Researcher: The target is a YmaF family protein from Anaerocolumna, and the binder is a 63-residue minibinder.

Target sequence: MHLSNLGGSNLSGNNYNKNNNNCSRKQSHTHEYLGSVKVADRDDPHTHRFAGVTGEALPLPNGSHFHELENRTDFFDEHFHLMCTKTGPAISVGNDRHVHFVKGMTSVDDNHCHNFQFATLIEDPIGD

Starting binder sequence: MPSKEYLKQRAIEALKEAAKLSGLSDEDFDMFEKIADEFEFDDEEDVDTFVNMFSAIIRRRLR

Here is the predicted structure of the unmutated complex.
Amino acid sequence: MHLSNLGGSNLSGNNYNKNNNNCSRKQSHTHEYLGSVKVADRDDPHTHRFAGVTGEALPLPNGSHFHELENRTDFFDEHFHLMCTKTGPAISVGNDRHVHFVKGMTSVDDNHCHNFQFATLIEDPIGD
Amino acid sequence: MPSKEYLKQRAIEALKEAAKLSGLSDEDFDMFEKIADEFEFDDEEDVDTFVNMFSAIIRRRLR
Repeated sequence: MHLSNLGGSNLSGNNYNKNNNNCSRKQSHTHEYLGSVKVADRDDPHTHRFAGVTGEALPLPNGSHFHELENRTDFFDEHFHLMCTKTGPAISVGNDRHVHFVKGMTSVDDNHCHNFQFATLIEDPIGD
Repeated sequence: MPSKEYLKQRAIEALKEAAKLSGLSDEDFDMFEKIADEFEFDDEEDVDTFVNMFSAIIRRRLR
């Protein structure tokens, strides 16, 4: 039937994984990251901290790649914010290592949000 | 008063000092300039954040 052949993301959104499924069993990589969001909330200026690991590498048309990340900040001043964004392309940092730069905004919680910017740490695994 | 360019240059100068003390190569320094180009410097805390980010990356890269 149509749905099974289509498969929701099957129909057009099937870039997230290998459609042929058995031709690539190679693990990609992820990146650790940590930082603080920028100060926000005009009435009560404050920041939040975060730390996490990105998702696996996703290809870009130019042959580079990016990652997705989802996280939440620390709980501070009786609230926290969510983070859901994509990294920029790979940035070489020597010795065949790379990082990614991330810019974004948190969710709106407690009637405000925060901007953030950071570079990830290098990739892992550092494979052969 | 401090412009974004002034803050960026201060961050780069701090990296040059660290590079000298740590024995980093010219190629190592070039990579941090690329990251500085992506970074938005609005205030002094951003300079500190950038320098700390550099230290973390270098420690992981160097083992």

The structures and all the effects on binding discussed here are computed, taken from a structure prediction model's scoring of the interface, and none has been measured. The starting design is the first incumbent. What happens with aspartate in place of Glu40?

Modeller: Predicted binding is much weaker, so the incumbent stays. Glu40 sits in the loop between the binder's helices 2 and 3, where its side chain forms a salt bridge with the target's Lys103 and its backbone hydrogen-bonds to the target's Gln117. With Asp40 the model no longer settles on a reliable placement. Aspartate keeps the negative charge but is shorter, so it may reach Lys103 less well.

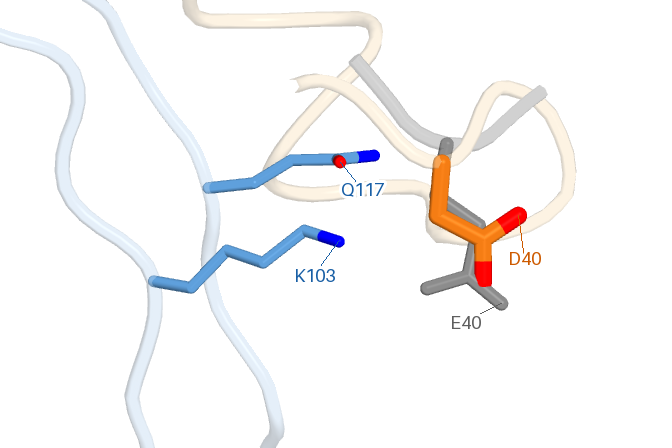
Aspartate (orange) in place of the binder's Glu40 (gray), laid onto the earlier design's pose, with the target's Lys103 and Gln117 in blue. These views use one predicted model apiece and draw its polar contacts as dashes; the description keeps to bonds found in a majority of the models.

Researcher: And asparagine in place of Glu40?

Modeller: This variant is far less likely to bind, by the model, and the incumbent is unchanged. Again there is no trustworthy pose from which to read new contacts. Asparagine is polar but uncharged, so it cannot replace the salt bridge to the target's Lys103, which probably contributes to the loss.

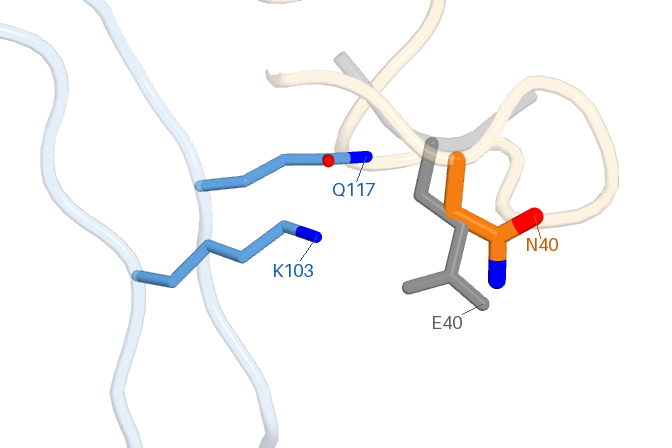
Asparagine in place of the binder's Glu40, laid onto the earlier design's pose, with the target's Lys103 and Gln117.

Researcher: Next door in the same loop, what does glutamine in place of Phe39 do?

Modeller: The mutation is predicted to be strongly deleterious and is not kept. In the incumbent, Phe39 lies against the target's Phe101 and Gln117. The model cannot place the Gln39 variant with confidence. A likely reason is that glutamine has no aromatic ring to set against Phe101.

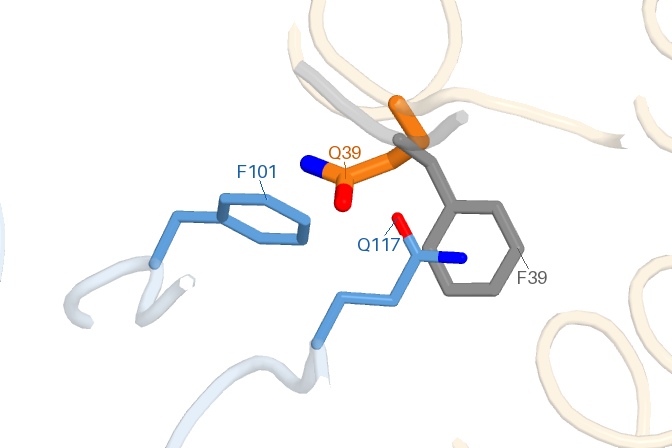
Glutamine in place of the binder's Phe39, laid onto the earlier design's pose, with the target's Phe101 and Gln117.

Researcher: What if both loop positions change at once, with asparagine in place of Phe39 and leucine in place of Glu40?

Modeller: Predicted binding drops sharply, and the incumbent stands. The pair replaces the ring facing the target's Phe101 and the charge facing its Lys103, and the predicted complex loses its definition. Asparagine is not aromatic and leucine is not charged, so neither is likely to do the old residue's job, though this variant cannot say which change costs more.

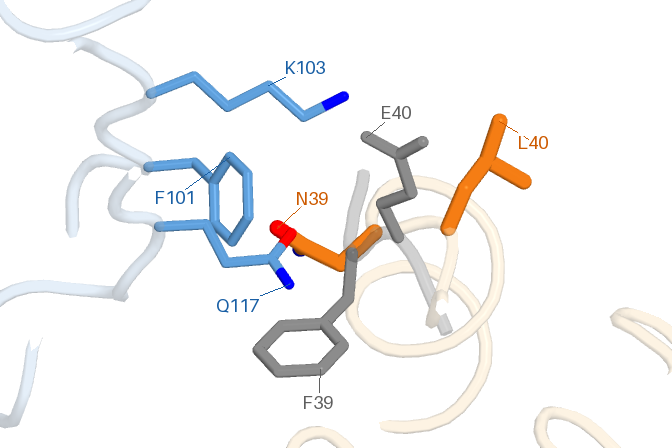
Asparagine in place of Phe39 and leucine in place of Glu40 on the binder, laid onto the earlier design's pose, with the target's Phe101, Lys103 and Gln117.

Researcher: Moving to helix 3, how does lysine in place of Arg60 fare?

Modeller: It is predicted to be neutral, so the incumbent is kept. Arg60 makes a salt bridge with the target's Glu32 and rests on its Leu121 and Ile122. Lys60 keeps the salt bridge and the contact with Ile122 but gives up Leu121. Both side chains are long and positively charged, which probably explains why so little changes.

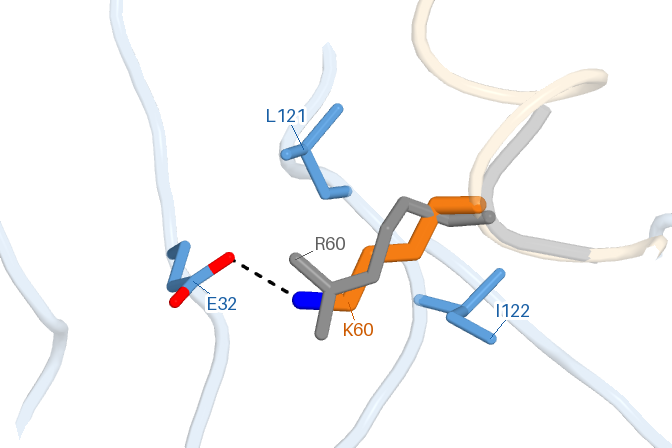
Lysine in place of the binder's Arg60, with the target's Glu32, Leu121 and Ile122.

Researcher: Back in the loop, what about tyrosine in place of Phe39?

Modeller: The model sees essentially no difference, and the incumbent remains. Tyr39 touches the same two target residues as Phe39 did, Phe101 and Gln117. Tyrosine keeps the aromatic ring, and that seems to be enough here; its added hydroxyl brings no new contact.

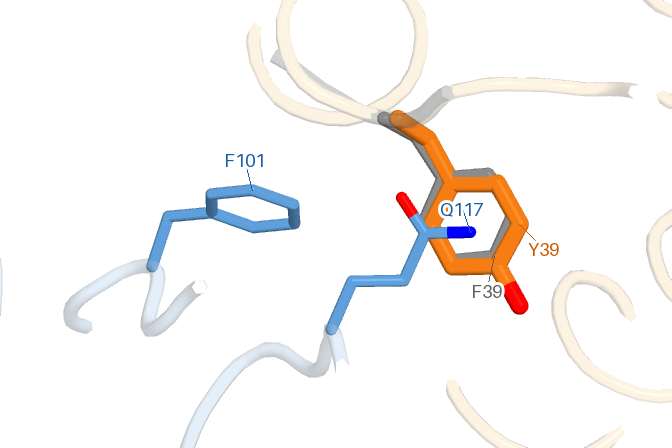
Tyrosine in place of the binder's Phe39, with the target's Phe101 and Gln117.

Researcher: Now two helix 3 mutations together: alanine in place of Ile57 and glutamate in place of Arg61.

Modeller: This variant is less likely to bind, by the model, and is set aside. Ile57 had been against the target's Val99; Ala57 meets Val93 instead. Arg61 had touched Val93 and Arg97, with its side chain hydrogen-bonded to the backbone of Val93, while Glu61 has no lasting contact. The whole binder also shifts, and Glu38 loses the target's Phe101. Alanine's smaller nonpolar surface may be part of the problem, but the two mutations cannot be separated.

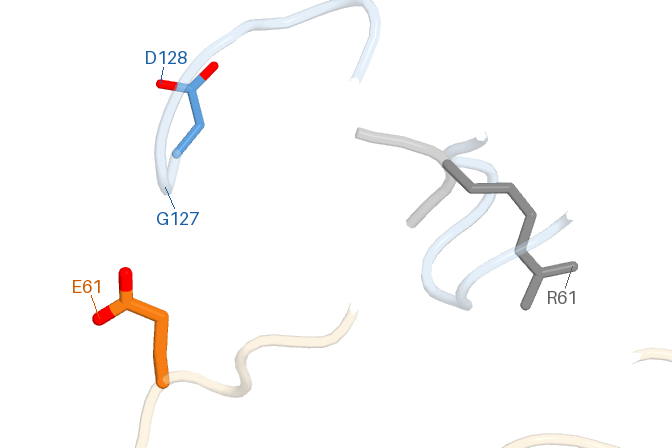
Glutamate in place of the binder's Arg61, with the old binder laid onto the new pose, near the target's Gly127 and Asp128.

Researcher: What about asparagine in place of Thr49 along with glutamine in place of Arg60, both on helix 3?

Modeller: Predicted binding is much stronger, and this variant becomes the incumbent. Gln60 gives up the salt bridge with the target's Glu32 but still covers Leu121 and Ile122. Its side chain now hydrogen-bonds to the backbone of Ile122, and its own backbone to Arg97. Ile57 gains Ile122, while Arg61 trades its packing on Val93 and Arg97 for a backbone hydrogen bond to Arg97. Position 49 has no steady contact before or after. Glutamine, polar and uncharged, may suit this edge better than a charge does, but the gain belongs to the pair.

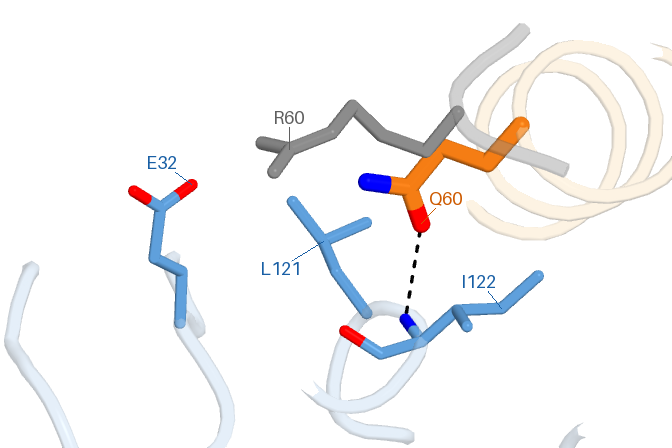
Glutamine in place of the binder's Arg60, with the target's Glu32, Leu121 and Ile122.

Researcher: On that new incumbent, try leucine in place of Ala19 on helix 1 and leucine in place of Met31 on helix 2.

Modeller: The pair is predicted to be beneficial, and it is carried forward. Residue 19 does not touch the target in either version. Met31 had reached the target's Ser92, Val93 and Gly94, and Leu31 keeps only Val93. Nearby, Ile35 exchanges Ile91 for Ala119, and Arg61 picks up Val93 and Ile122, while Phe32 and Ile57 each lose a contact. That mixed tally does not explain the improvement, and the credit cannot be divided between the two leucines.

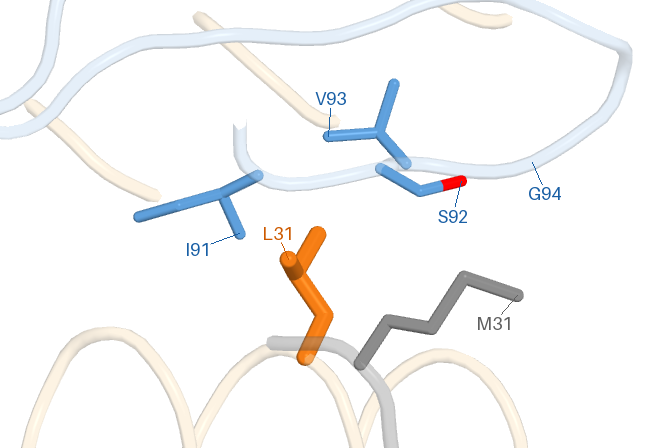
Leucine in place of the binder's Met31, with the target's Ile91, Ser92, Val93 and Gly94.

Researcher: And histidine in place of Met53, on helix 3?

Modeller: By the model this variant is more likely to bind, and it takes over as the incumbent. Met53 had packed on the target's Phe118 and Ala119. His53 stays against Phe118, and its side chain hydrogen-bonds to the backbone of Ala119. Histidine pairs an aromatic ring with polar nitrogens, so it can plausibly serve both contacts. Small rearrangements follow in Leu31, Phe32 and Ile35.

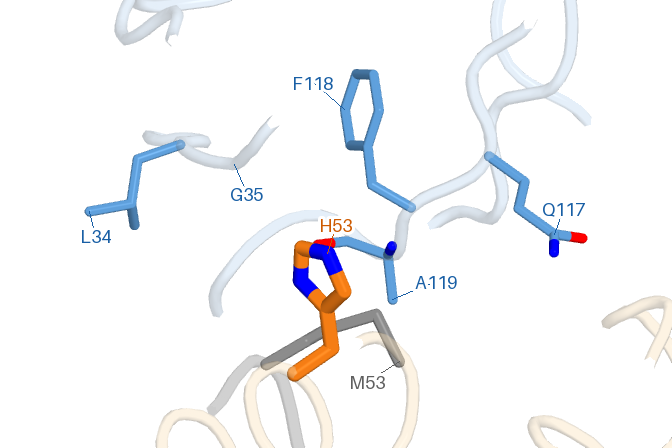
Histidine in place of the binder's Met53, with the target's Leu34, Gly35, Gln117, Phe118 and Ala119.

Researcher: Two acidic swaps next: glutamate in place of Asp26 on helix 2 and glutamate in place of Asp42 in the loop.

Modeller: Predicted binding is far weaker, so the incumbent holds. Asp26 and Glu26 are both clear of the target. Asp42 has no steady contact in the incumbent, whereas Glu42 forms a salt bridge with the target's Lys38. Elsewhere, Arg61 gains Val93 but loses its backbone hydrogen bond to Arg97. An added salt bridge does not account for so large a loss, and the contacts offer no clear reason.

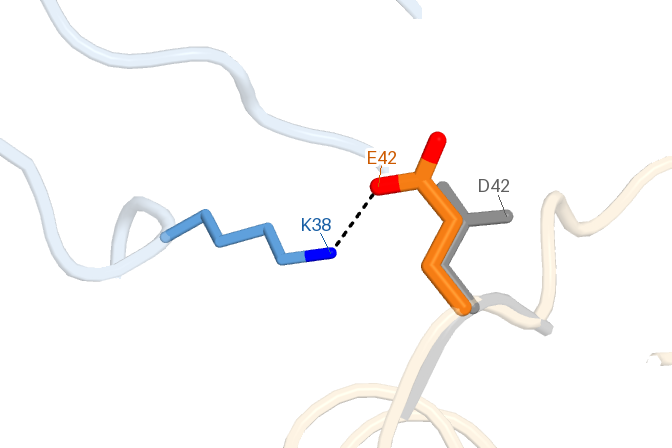
Glutamate in place of the binder's Asp42, with the target's Lys38.

Researcher: What do isoleucine in place of His53 and lysine in place of Ile57 do together?

Modeller: They are predicted to be highly deleterious, and neither is adopted. His53 contacts the target's Phe118 and the backbone of Ala119; Ile57 lies among Val93, Val99 and Ile122. With both replaced, the model finds no dependable pose. Putting lysine's charge among those nonpolar target residues is a plausible cause, but the change at 53 may contribute too.

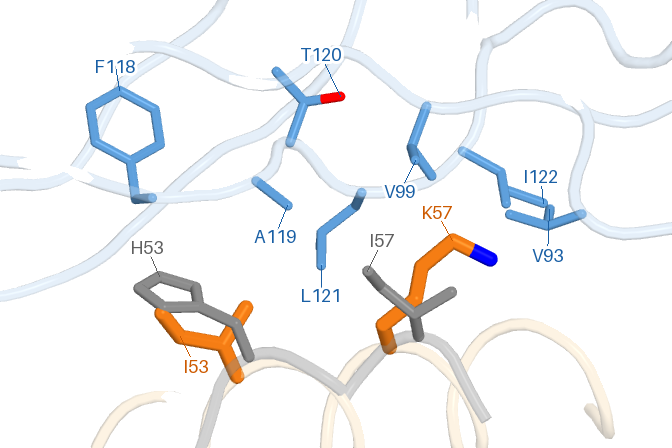
Isoleucine in place of His53 and lysine in place of Ile57 on the binder, with the target's Val93, Val99, Phe118, Ala119, Thr120, Leu121 and Ile122.

Researcher: How about arginine in place of Leu31 and alanine in place of Glu40?

Modeller: This one binds less well in the predictions, and the incumbent stays. Arg31 still touches the target's Val93 and swaps Ser92 for Gly94. Ala40 keeps the backbone hydrogen bond to Gln117 but loses the salt bridge with Lys103, since alanine has no charge to offer. That loss may matter, though Arg31 could share the blame. Asn49 also loses a side-chain hydrogen bond to the backbone of Gln117.

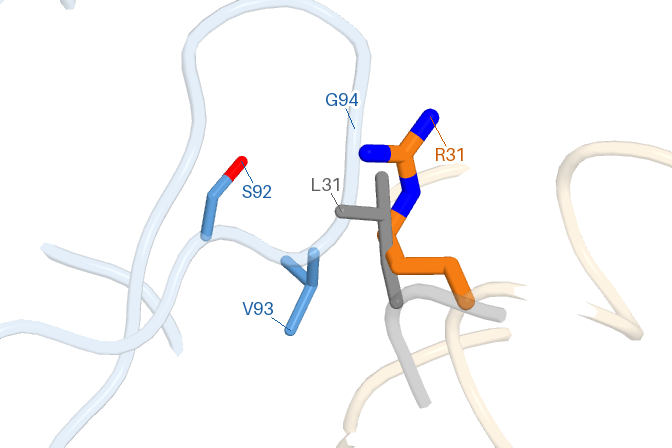
Arginine in place of the binder's Leu31, with the target's Ser92, Val93 and Gly94.

Researcher: And arginine in place of Asn52 on helix 3?

Modeller: The variant is much less likely to bind, by the model, and is dropped. Neither Asn52 nor Arg52 has a steady contact with the target. What disappears is at other positions: the side-chain hydrogen bond from His53 to the backbone of Ala119, and the backbone hydrogen bond from Arg61 to Arg97. Why a residue away from the target should have this effect is not clear from the contacts.

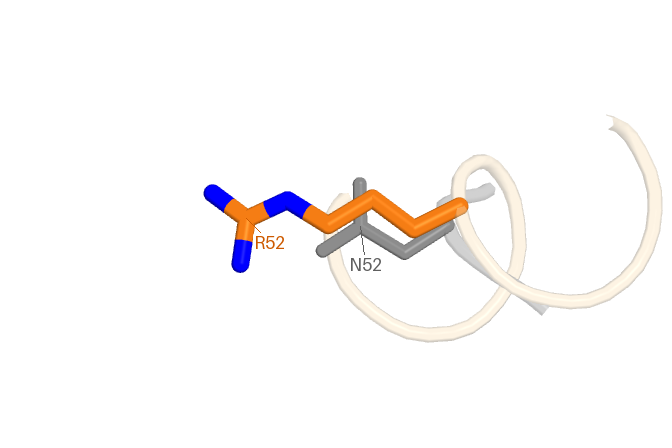
Arginine in place of the binder's Asn52, with no target residue close enough to be drawn.

Researcher: On helix 2, what of valine in place of Ile35 and glutamine in place of Glu38?

Modeller: Together they are predicted to be neutral, and the incumbent is retained. Val35 holds on to the target's Ile91 and Val99, and Gln38 keeps Phe101 while adding Ile91. Valine is nonpolar like isoleucine, which fits the small effect. His53 loses its hydrogen bond to Ala119 here without an overall penalty, so that bond may not be decisive by itself.

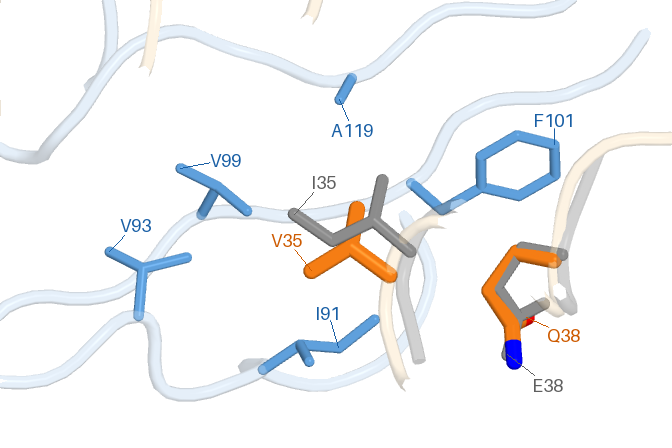
Valine in place of Ile35 and glutamine in place of Glu38 on the binder, with the target's Ile91, Val93, Val99, Phe101 and Ala119.

Researcher: Next, tryptophan in place of Asp28 on helix 2, with aspartate in place of Glu45 at helix 3.

Modeller: Predicted binding falls a long way, and the incumbent is unchanged. Trp28 gains a contact with the target's Val93, which Asp28 only grazed. Glu45, however, had packed on Lys38 and Val39, formed a salt bridge with Lys38 and hydrogen-bonded to the backbone of Val39; Asp45 keeps none of this. Aspartate's shorter side chain may not reach, but the tryptophan could also be at fault.

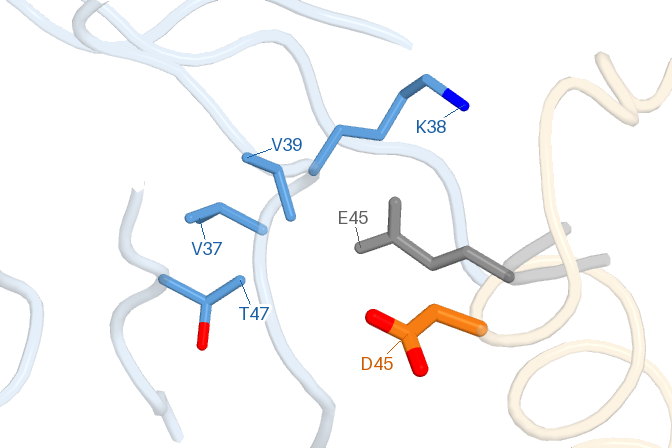
Aspartate in place of the binder's Glu45, with the target's Val37, Lys38, Val39 and Thr47.

Researcher: What does glutamate in place of Asp42 do by itself?

Modeller: It makes no real difference to predicted binding, so the incumbent stays. Glu42 again forms the salt bridge with the target's Lys38, and Arg61 again gains Val93. Lys38 already pairs with other acidic binder residues, so one more may add little. The result also suggests that the earlier large loss came from glutamate at 26, or from the two mutations acting together.

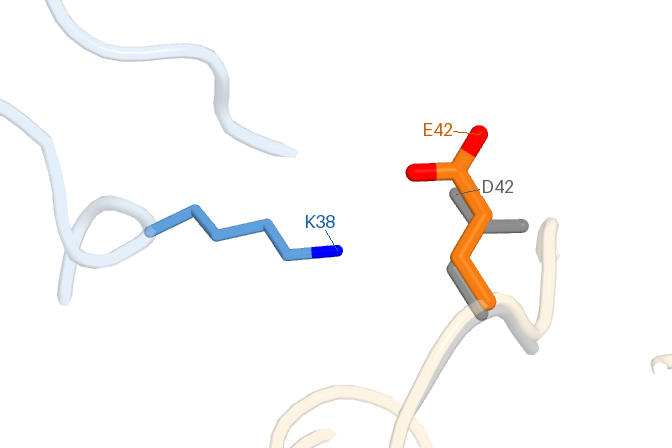
Glutamate in place of the binder's Asp42, with the target's Lys38.

Researcher: Which design is the best overall?

Modeller: It is the variant with histidine at 53, which also carries Leu19, Leu31, Asn49 and Gln60. By the model it is far more likely to bind than the starting design.

Final binder sequence: MPSKEYLKQRAIEALKEALKLSGLSDEDFDLFEKIADEFEFDDEEDVDNFVNHFSAIIRQRLR

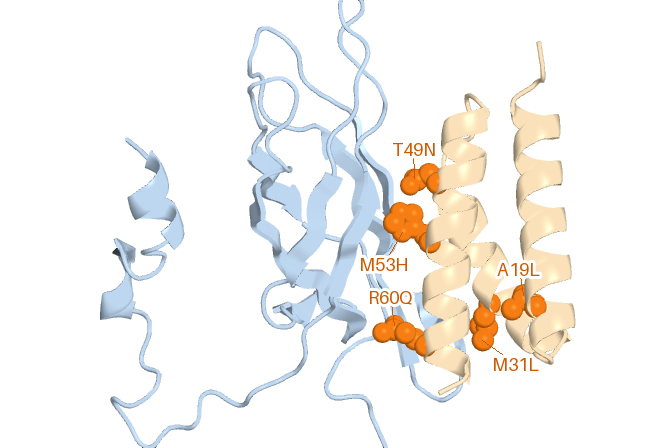
The whole final complex, with the target in pale blue, the binder in pale orange and the side chains that differ from the start as orange spheres.

Researcher: So what does this target want from a binder?

Modeller: The predictions favor a loop that carries an aromatic residue followed by glutamate. At 39, phenylalanine and tyrosine do equally well against the target's Phe101, and glutamine does badly. At 40, glutamate suits Lys103; aspartate and asparagine each fail alone, and leucine and alanine appear only in losing pairs.

Around the target's Lys38, they favor acidic residues. Asp43, Glu45 and Asp46 all pair with it in the final design. Shortening Glu45 looks risky, though it was tested only alongside Trp28, and position 42 accepts aspartate or glutamate.

Against the target's Val93, Val99 and Ile122, a nonpolar side chain looks best at 57; alanine and lysine there both belong to losing pairs. Position 35 seems to tolerate isoleucine or valine. Leucine at 31 is part of a winning pair, and arginine there is part of a losing one.

Along helix 3, histidine at 53 is the clearest single gain, meeting both Phe118 and the backbone of Ala119. Glutamine at 60 is promising for Ile122 and Arg97, but its gain is shared with Asn49. Arg61 is best left alone, as glutamate there came with a loss.

Finally, the predictions advise care even away from the contacts: arginine at 52 is costly alone, and glutamate at 26 is suspect, for reasons the interface does not show.